The binder covers a mostly helical patch on the winged helix-turn-helix domain-containing protein from Thermoanaerobaculum, annotated as S-adenosylmethionine-dependent methyltransferase Rv2258c-like. One helical stretch of this surface presents acidic side chains, another carries small and polar residues, and the adjoining loops supply histidine, proline, glycine and arginine. The binder is a nanobody (VHH) of 112 residues. All structures and binding effects described here are computed predictions, with no experimental measurement behind them.

Target sequence: MNETMDQAKAEAFASRMMGLLNDAFVGILVSIGHQTHLFDTMAEMPAATSEAIAQATGLQERYVREWLGGMVVARIVMYDPPRKTYVVPREHAAFLTRSAGVVSLILWVKHGGADGPGTDEEVDQGRDQPAYPGWGEGCDGGGA

Starting nanobody: EVQLVESGGGLVQAGGSLRLSCVASGIILSDHTLAWYRQPPGNERDWVATIKDENTYYADSVKGRFTVSRDNAKNTLYLQMNSLEPEDTATYYCWDILTSIWGQGTLVTVSS

Backbone model:
């Protein structure tokens, strides 16, 4: 009577779907890290606390801490629990920072891939990218 | 073309003061987030201070001794360093966070 759905196939699809959704969420966090310059800043300093990273970028510590949590779970950022410090390994920074000479793959995917980040002058000029109002100073000005 | 040029480094006695300058071209400094970094001999580069809008931020090791500021009319970033210690010996770099452009660096040597 319940032979119309293959339980093993259904579970495999659900597992695959959860993996896809997790990867998409990580991709969003990586885009945030690139747009806020968090990856660029972290790559230029030793392992540091969330407060030091927030201060070095001029961002609010609470949002930096939440972002770092996601990056550690995704194994993009490494965490040292006794010291409460975070670091972007050099091998990861090679693909995530502007100074590495490799254009961020997330930014490239975000802009359609074929054109790449280097073809969008607005992205390449260092103009203000969409600020995430709660991540920087002046969250009072956002009102929302 | 964006350029940052540091100056004002030199040899100074422990307890002394020095003011570093970073002159920018190709950007308007007041619109950017700027930082000072330093690289001690044989060590990795490390963050010193950041200025964003009217806010300033400092590494714990320099709080109360160093002051970051800028002069918009001169398009220049400054680092006032007081009560210098031998541990402050390093090449100092200014960095524009938004463009990821570095200056060439200026050497500060603090003698005991």

Residues are numbered sequentially along each chain, without an antibody numbering scheme. In the starting model, the nanobody's framework supplies much of the interface. Its R45 forms a salt bridge with target E44, against which binder Y37 and W102 also rest. Binder D46 meets target P46, and binder W47 lies over target Q55 and A56.

Two of the complementarity-determining regions (CDRs) complete the interface. In CDR2, T50, K52 and Y57 engage target Q55, A56 and G58. In CDR3, W95 covers target D40 and T41, I97 meets target H37, and S100 lies against target R98. This nanobody is the first working design.

## Design 1: S100Y

The substitution S100Y replaces a serine in CDR3 with tyrosine, and the design is far inferior by the score. Serine sits against target R98, whereas the tyrosine variant cannot be placed on the target with confidence. Aromatic rings often stack well on arginine, but they need room to do so, and this site may lack it.

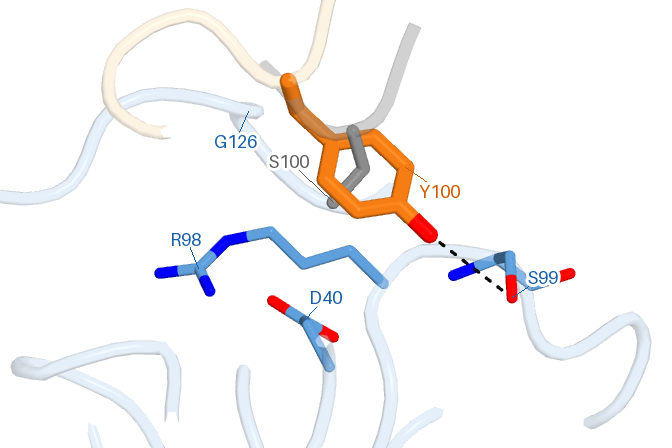
S100Y near target D40, R98 and S99, with the old side chain in gray, the new one in orange and target residues in blue. Here and below, any dashes link polar atoms that lie close in one sampled model; only those that persist from model to model count as bonds in the text.

## Design 2: K52Y

With K52Y in CDR2, the nanobody scores as far inferior to the working design. The lysine lies against target G58 and forms a hydrogen bond to its backbone. No reliable binding arrangement emerges with tyrosine. Because glycine offers a partner only main-chain atoms, a flexible lysine plausibly reaches a bonding position that a rigid ring cannot.

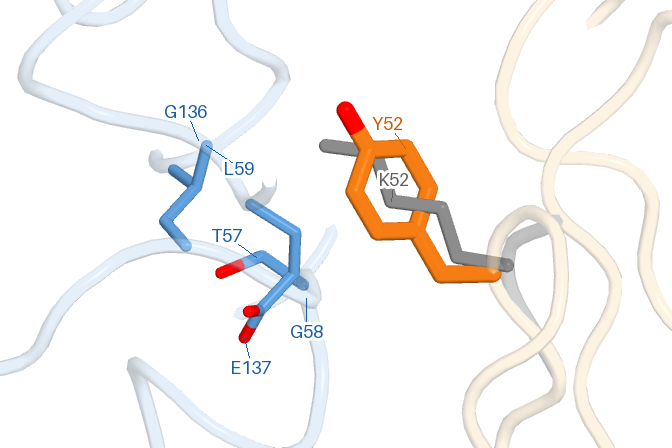
K52Y, superimposed on the earlier design's pose, near target T57, G58 and L59.

## Design 3: T50V

T50V, also in CDR2, gives a design that is greatly inferior by the score. Threonine touches target A56 and makes a hydrogen bond to its backbone, while the valine variant has no dependable placement. Valine is nearly the same shape as threonine, with a methyl group where the hydroxyl was. The comparison therefore suggests that the hydrogen bond matters and that shape alone is insufficient.

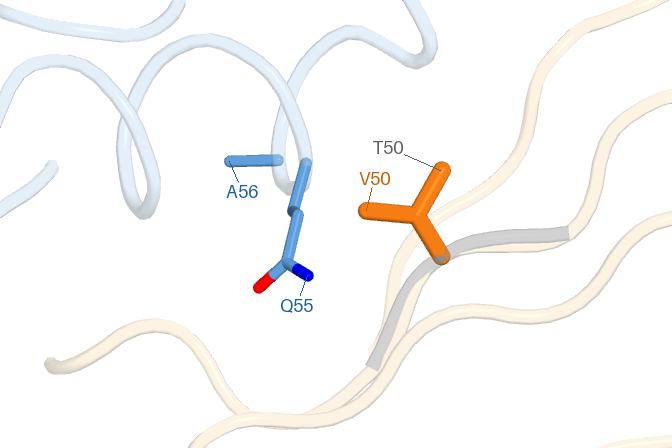
T50V, overlaid on the earlier design's pose, beside target Q55 and A56.

## Design 4: S100L

The substitution S100L puts leucine into CDR3, and the score rates the result far inferior. The serine's contact with target R98 gives way to an uncertain model of the complex. An aromatic and an aliphatic replacement have now fared alike, which points to a need for small size, serine's polarity, or both.

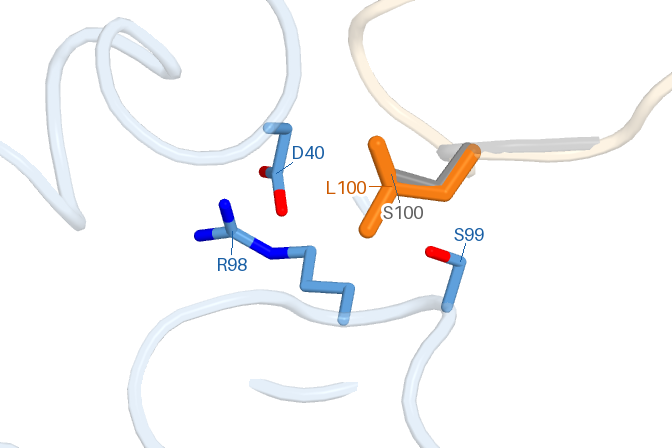
S100L, laid onto the earlier design's pose, with target D40, R98 and S99.

## Design 5: I97R

Replacing a CDR3 isoleucine with arginine, I97R, makes the design far inferior by the score. Binder I97 rests against target H37 and also forms a hydrogen bond to it through its own backbone. Arginine could in principle keep that bond, yet the variant has no convincing docked position. The compact, nonpolar side chain probably helps seat the backbone in a way that a long, charged one does not.

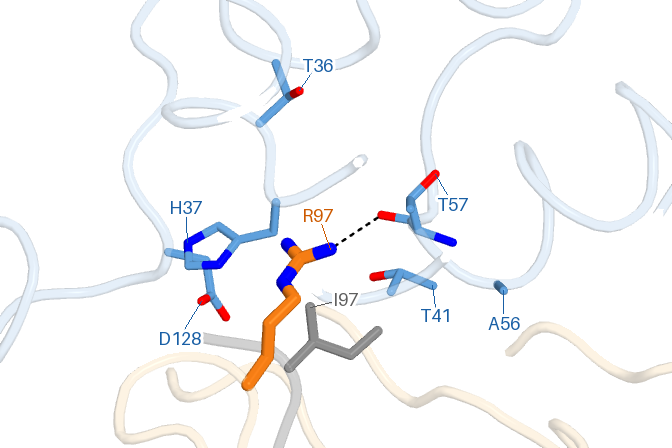
I97R among target residues including H37, T41 and T57.

## Design 6: L98Y

L98Y changes the next residue of CDR3, and this design is superior by the score. Leucine only grazes target H37, and tyrosine does the same, so the contacts do not explain the gain. Tyrosine's polar hydroxyl might suit a partly exposed position at the rim of the interface. L98Y is carried forward in the new working design.

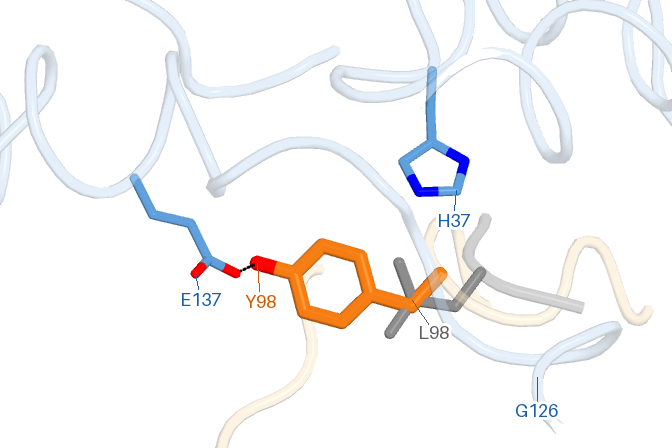
L98Y with target H37, G126 and E137.

## Design 7: K52L

Adding K52L in CDR2 leaves the nanobody far inferior to the working design by the score. Leucine has no side-chain donor to replace lysine's hydrogen bond to the backbone of target G58, and the variant's placement is unreliable. Taken with K52Y, this suggests that bulk cannot stand in for lysine's reach and charged amino group.

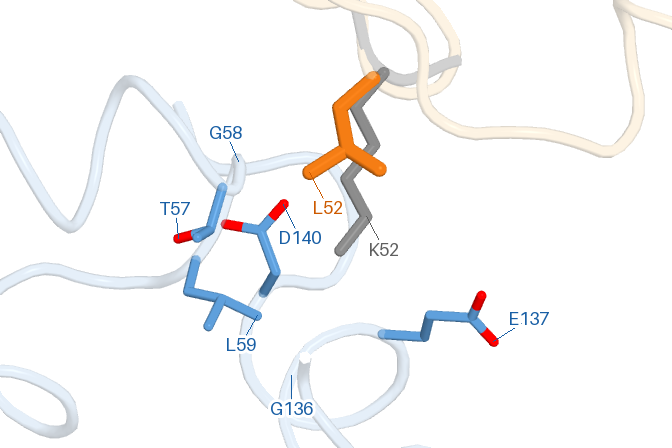
K52L, superimposed on the earlier design's pose, near target T57, G58, L59 and E137.

## Design 8: Y98K

Y98K exchanges the newly acquired CDR3 tyrosine for lysine, and by the score the design is greatly inferior. Tyrosine makes only glancing contact with target H37, yet with lysine the complex is no longer modelled with confidence. Positive charge may be poorly tolerated here, although the contacts do not establish a cause. A position can evidently matter to the prediction even when it hardly meets the target.

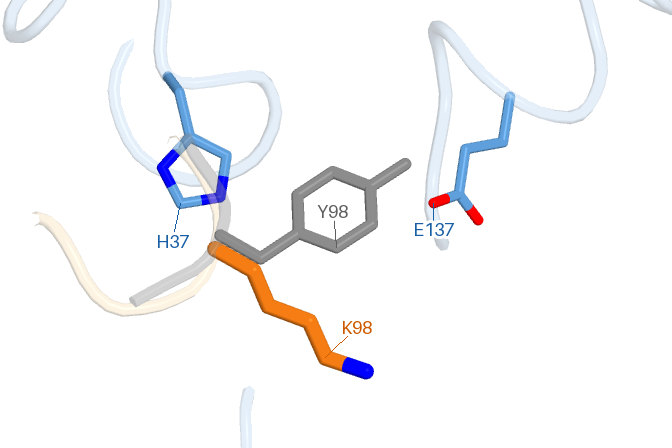
Y98K, overlaid on the earlier design's pose, with target H37 and E137.

## Design 9: I97R alongside Y98

The substitution I97R is now made in the working design that carries Y98, and it again proves far inferior by the score. In this background, isoleucine keeps its backbone hydrogen bond to target H37 and nestles against both H37 and T57 of the target. The arginine variant yields no trustworthy arrangement. The same result with two different neighbours strengthens the inference that arginine itself fits this site poorly.

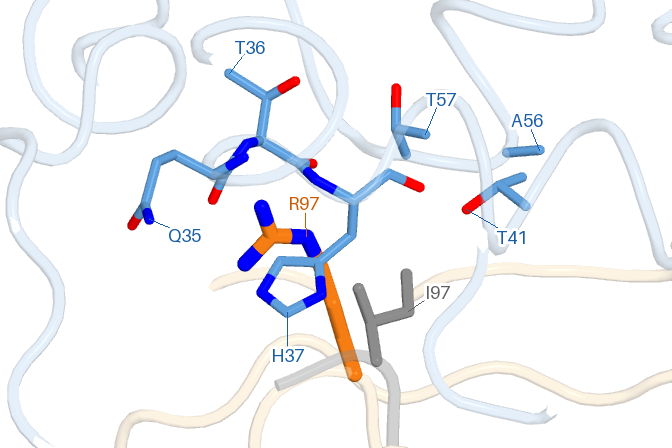
I97R, laid onto the earlier design's pose, among target T36, H37, T41 and T57.

## Design 10: N55V

N55V, in CDR2, is about equivalent to the working design by the score. Neither asparagine nor valine keeps a consistent contact with the target, which probably explains why a polar amide can give way to a nonpolar branch. Valine has a very different effect at binder position 50, where it displaces a hydrogen-bonding group. The working design retains N55.

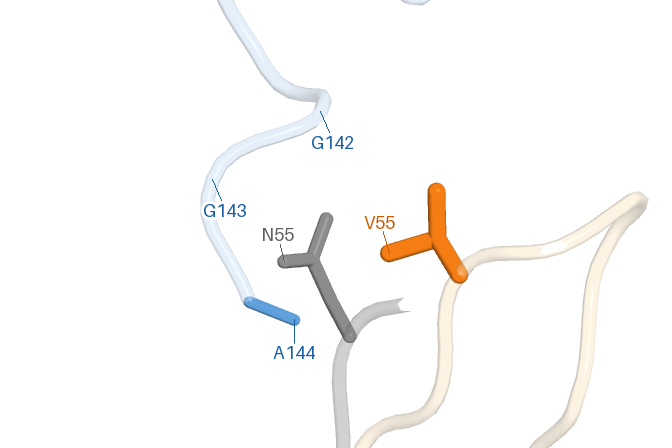
N55V with target G142, G143 and A144.

## Design 11: Y57V

When Y57V shortens a CDR2 side chain, the design becomes far inferior by the score. The tyrosine lies across target Q55 and G58, and the valine variant has no well-defined position on the target. A flat ring can cover the shallow surface around a glycine, whereas valine is probably too short to span the same two residues.

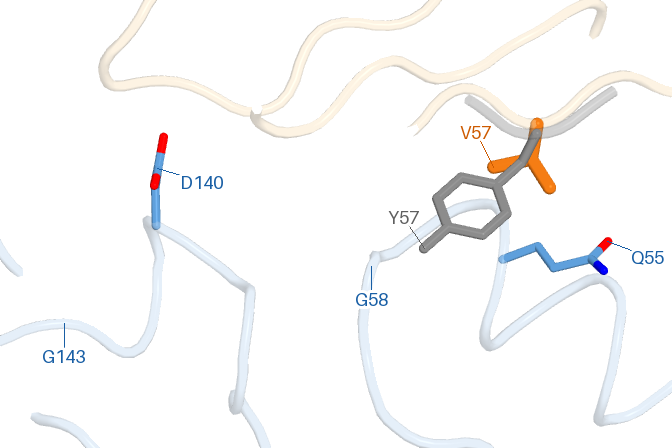
Y57V near target Q55, G58, D140 and G143.

## Design 12: Y98T

The CDR3 substitution Y98T produces a design that the score rates superior to the working design. Threonine, like tyrosine before it, just brushes target H37, so the contacts again leave the gain unexplained. Threonine now ranks above tyrosine and tyrosine above leucine, while lysine fares badly. One reading consistent with all four is that this position prefers an uncharged side chain bearing a hydroxyl. T98 passes into the working design.

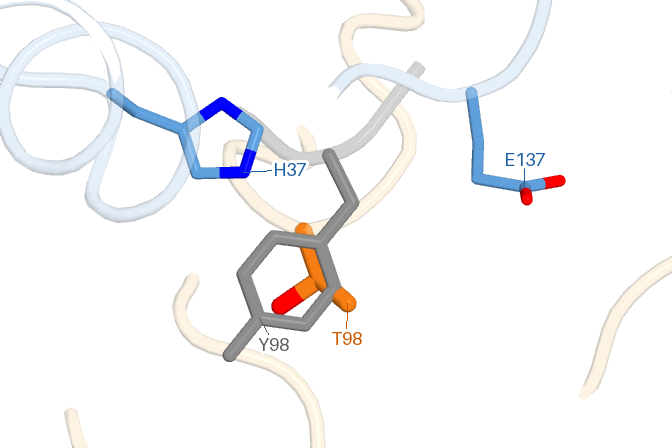
Y98T with target H37 and E137.

## Design 13: I28T

I28T alters CDR1 and leaves the score essentially unchanged. Neither side chain has a lasting contact with the target. Threonine keeps isoleucine's branching near the backbone while adding polarity, a change that appears to matter little away from the interface. The substitution is not kept.

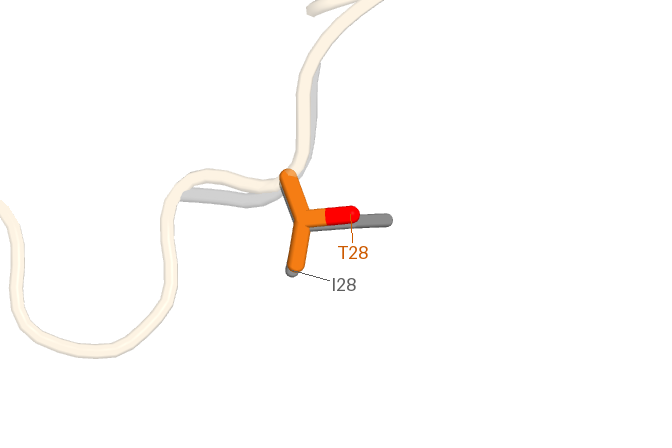
I28T, with no target residue close enough to be drawn.

## Design 14: H32D

With H32D, also in CDR1, the design is neither superior nor inferior by the score. Aspartate introduces a negative charge, but like the histidine it finds no steady partner on the target. The charge is presumably too remote to influence the interface, and the working design keeps H32.

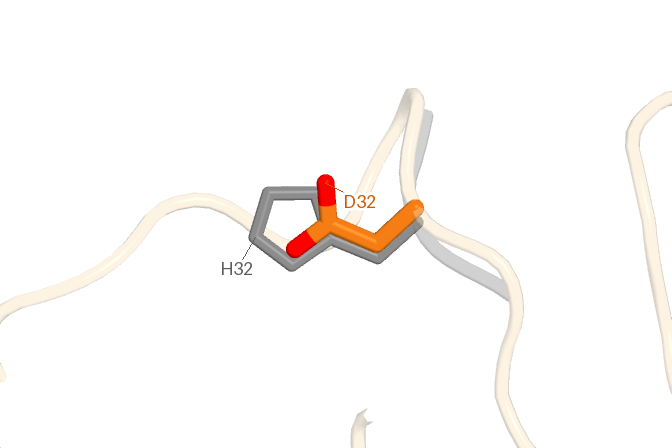
H32D, with no target residue near enough to appear.

## Design 15: E54D

The CDR2 substitution E54D scores on a par with the working design. It preserves the negative charge and shortens the side chain by one methylene group. Neither residue engages the target consistently, so there is probably no interaction for the shorter reach to disturb. E54 stays.

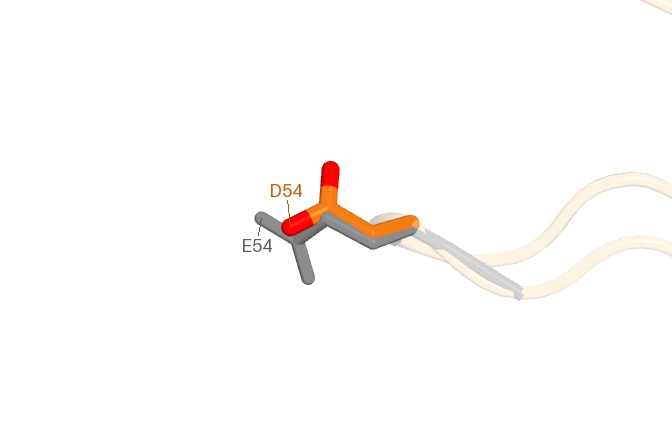
E54D, with the old binder laid onto the new pose and no target residue within drawing range.

## The resulting design and the target's preferences

The best design overall is design 12, which differs from the starting nanobody only by L98T.

Final nanobody: EVQLVESGGGLVQAGGSLRLSCVASGIILSDHTLAWYRQPPGNERDWVATIKDENTYYADSVKGRFTVSRDNAKNTLYLQMNSLEPEDTATYYCWDITTSIWGQGTLVTVSS

It is far superior to the start by the score, although its interface is predicted with only moderate confidence. Its contacts are almost those of the starting model, with binder W47 now also touching target M45, and they offer no clear explanation for so large a gain.

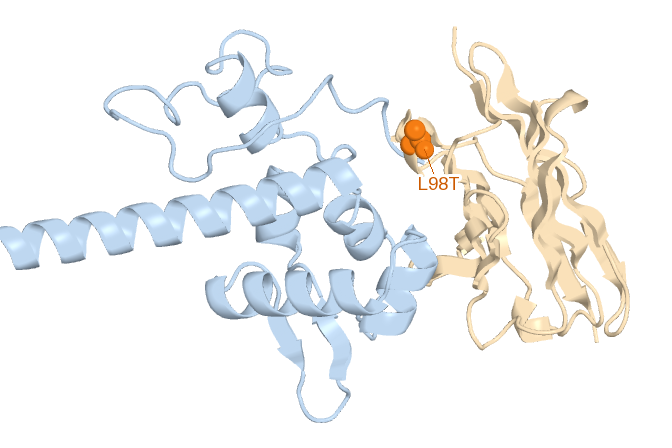
The whole final complex, with the target in pale blue, the binder in pale orange and the side chain changed by L98T as orange spheres.

The predictions favor a binder that combines aromatic packing with a few well-placed polar interactions. In the model, binder Y37, R45 and W102 gather around target E44, binder D46 meets target P46, and binder W47 and W95 cover the neighbouring helical surfaces. None of these binder residues is varied, so their individual importance is untested.

In CDR2, the predictions favor threonine at 50 and lysine at 52 for hydrogen bonds to the target backbone, together with tyrosine's broad ring at 57. In CDR3, they favor nonpolar isoleucine at 97, a small serine at 100, and a neutral hydroxyl-bearing residue at 98, where threonine is the best of those tried. Binder positions 28, 32, 54 and 55 are indifferent to the single replacement made at each. To preserve predicted binding, avoid removing the hydroxyl at 50 or the amino group at 52, trimming the ring at 57, adding bulk at 100, or placing a positive charge at 97 or 98.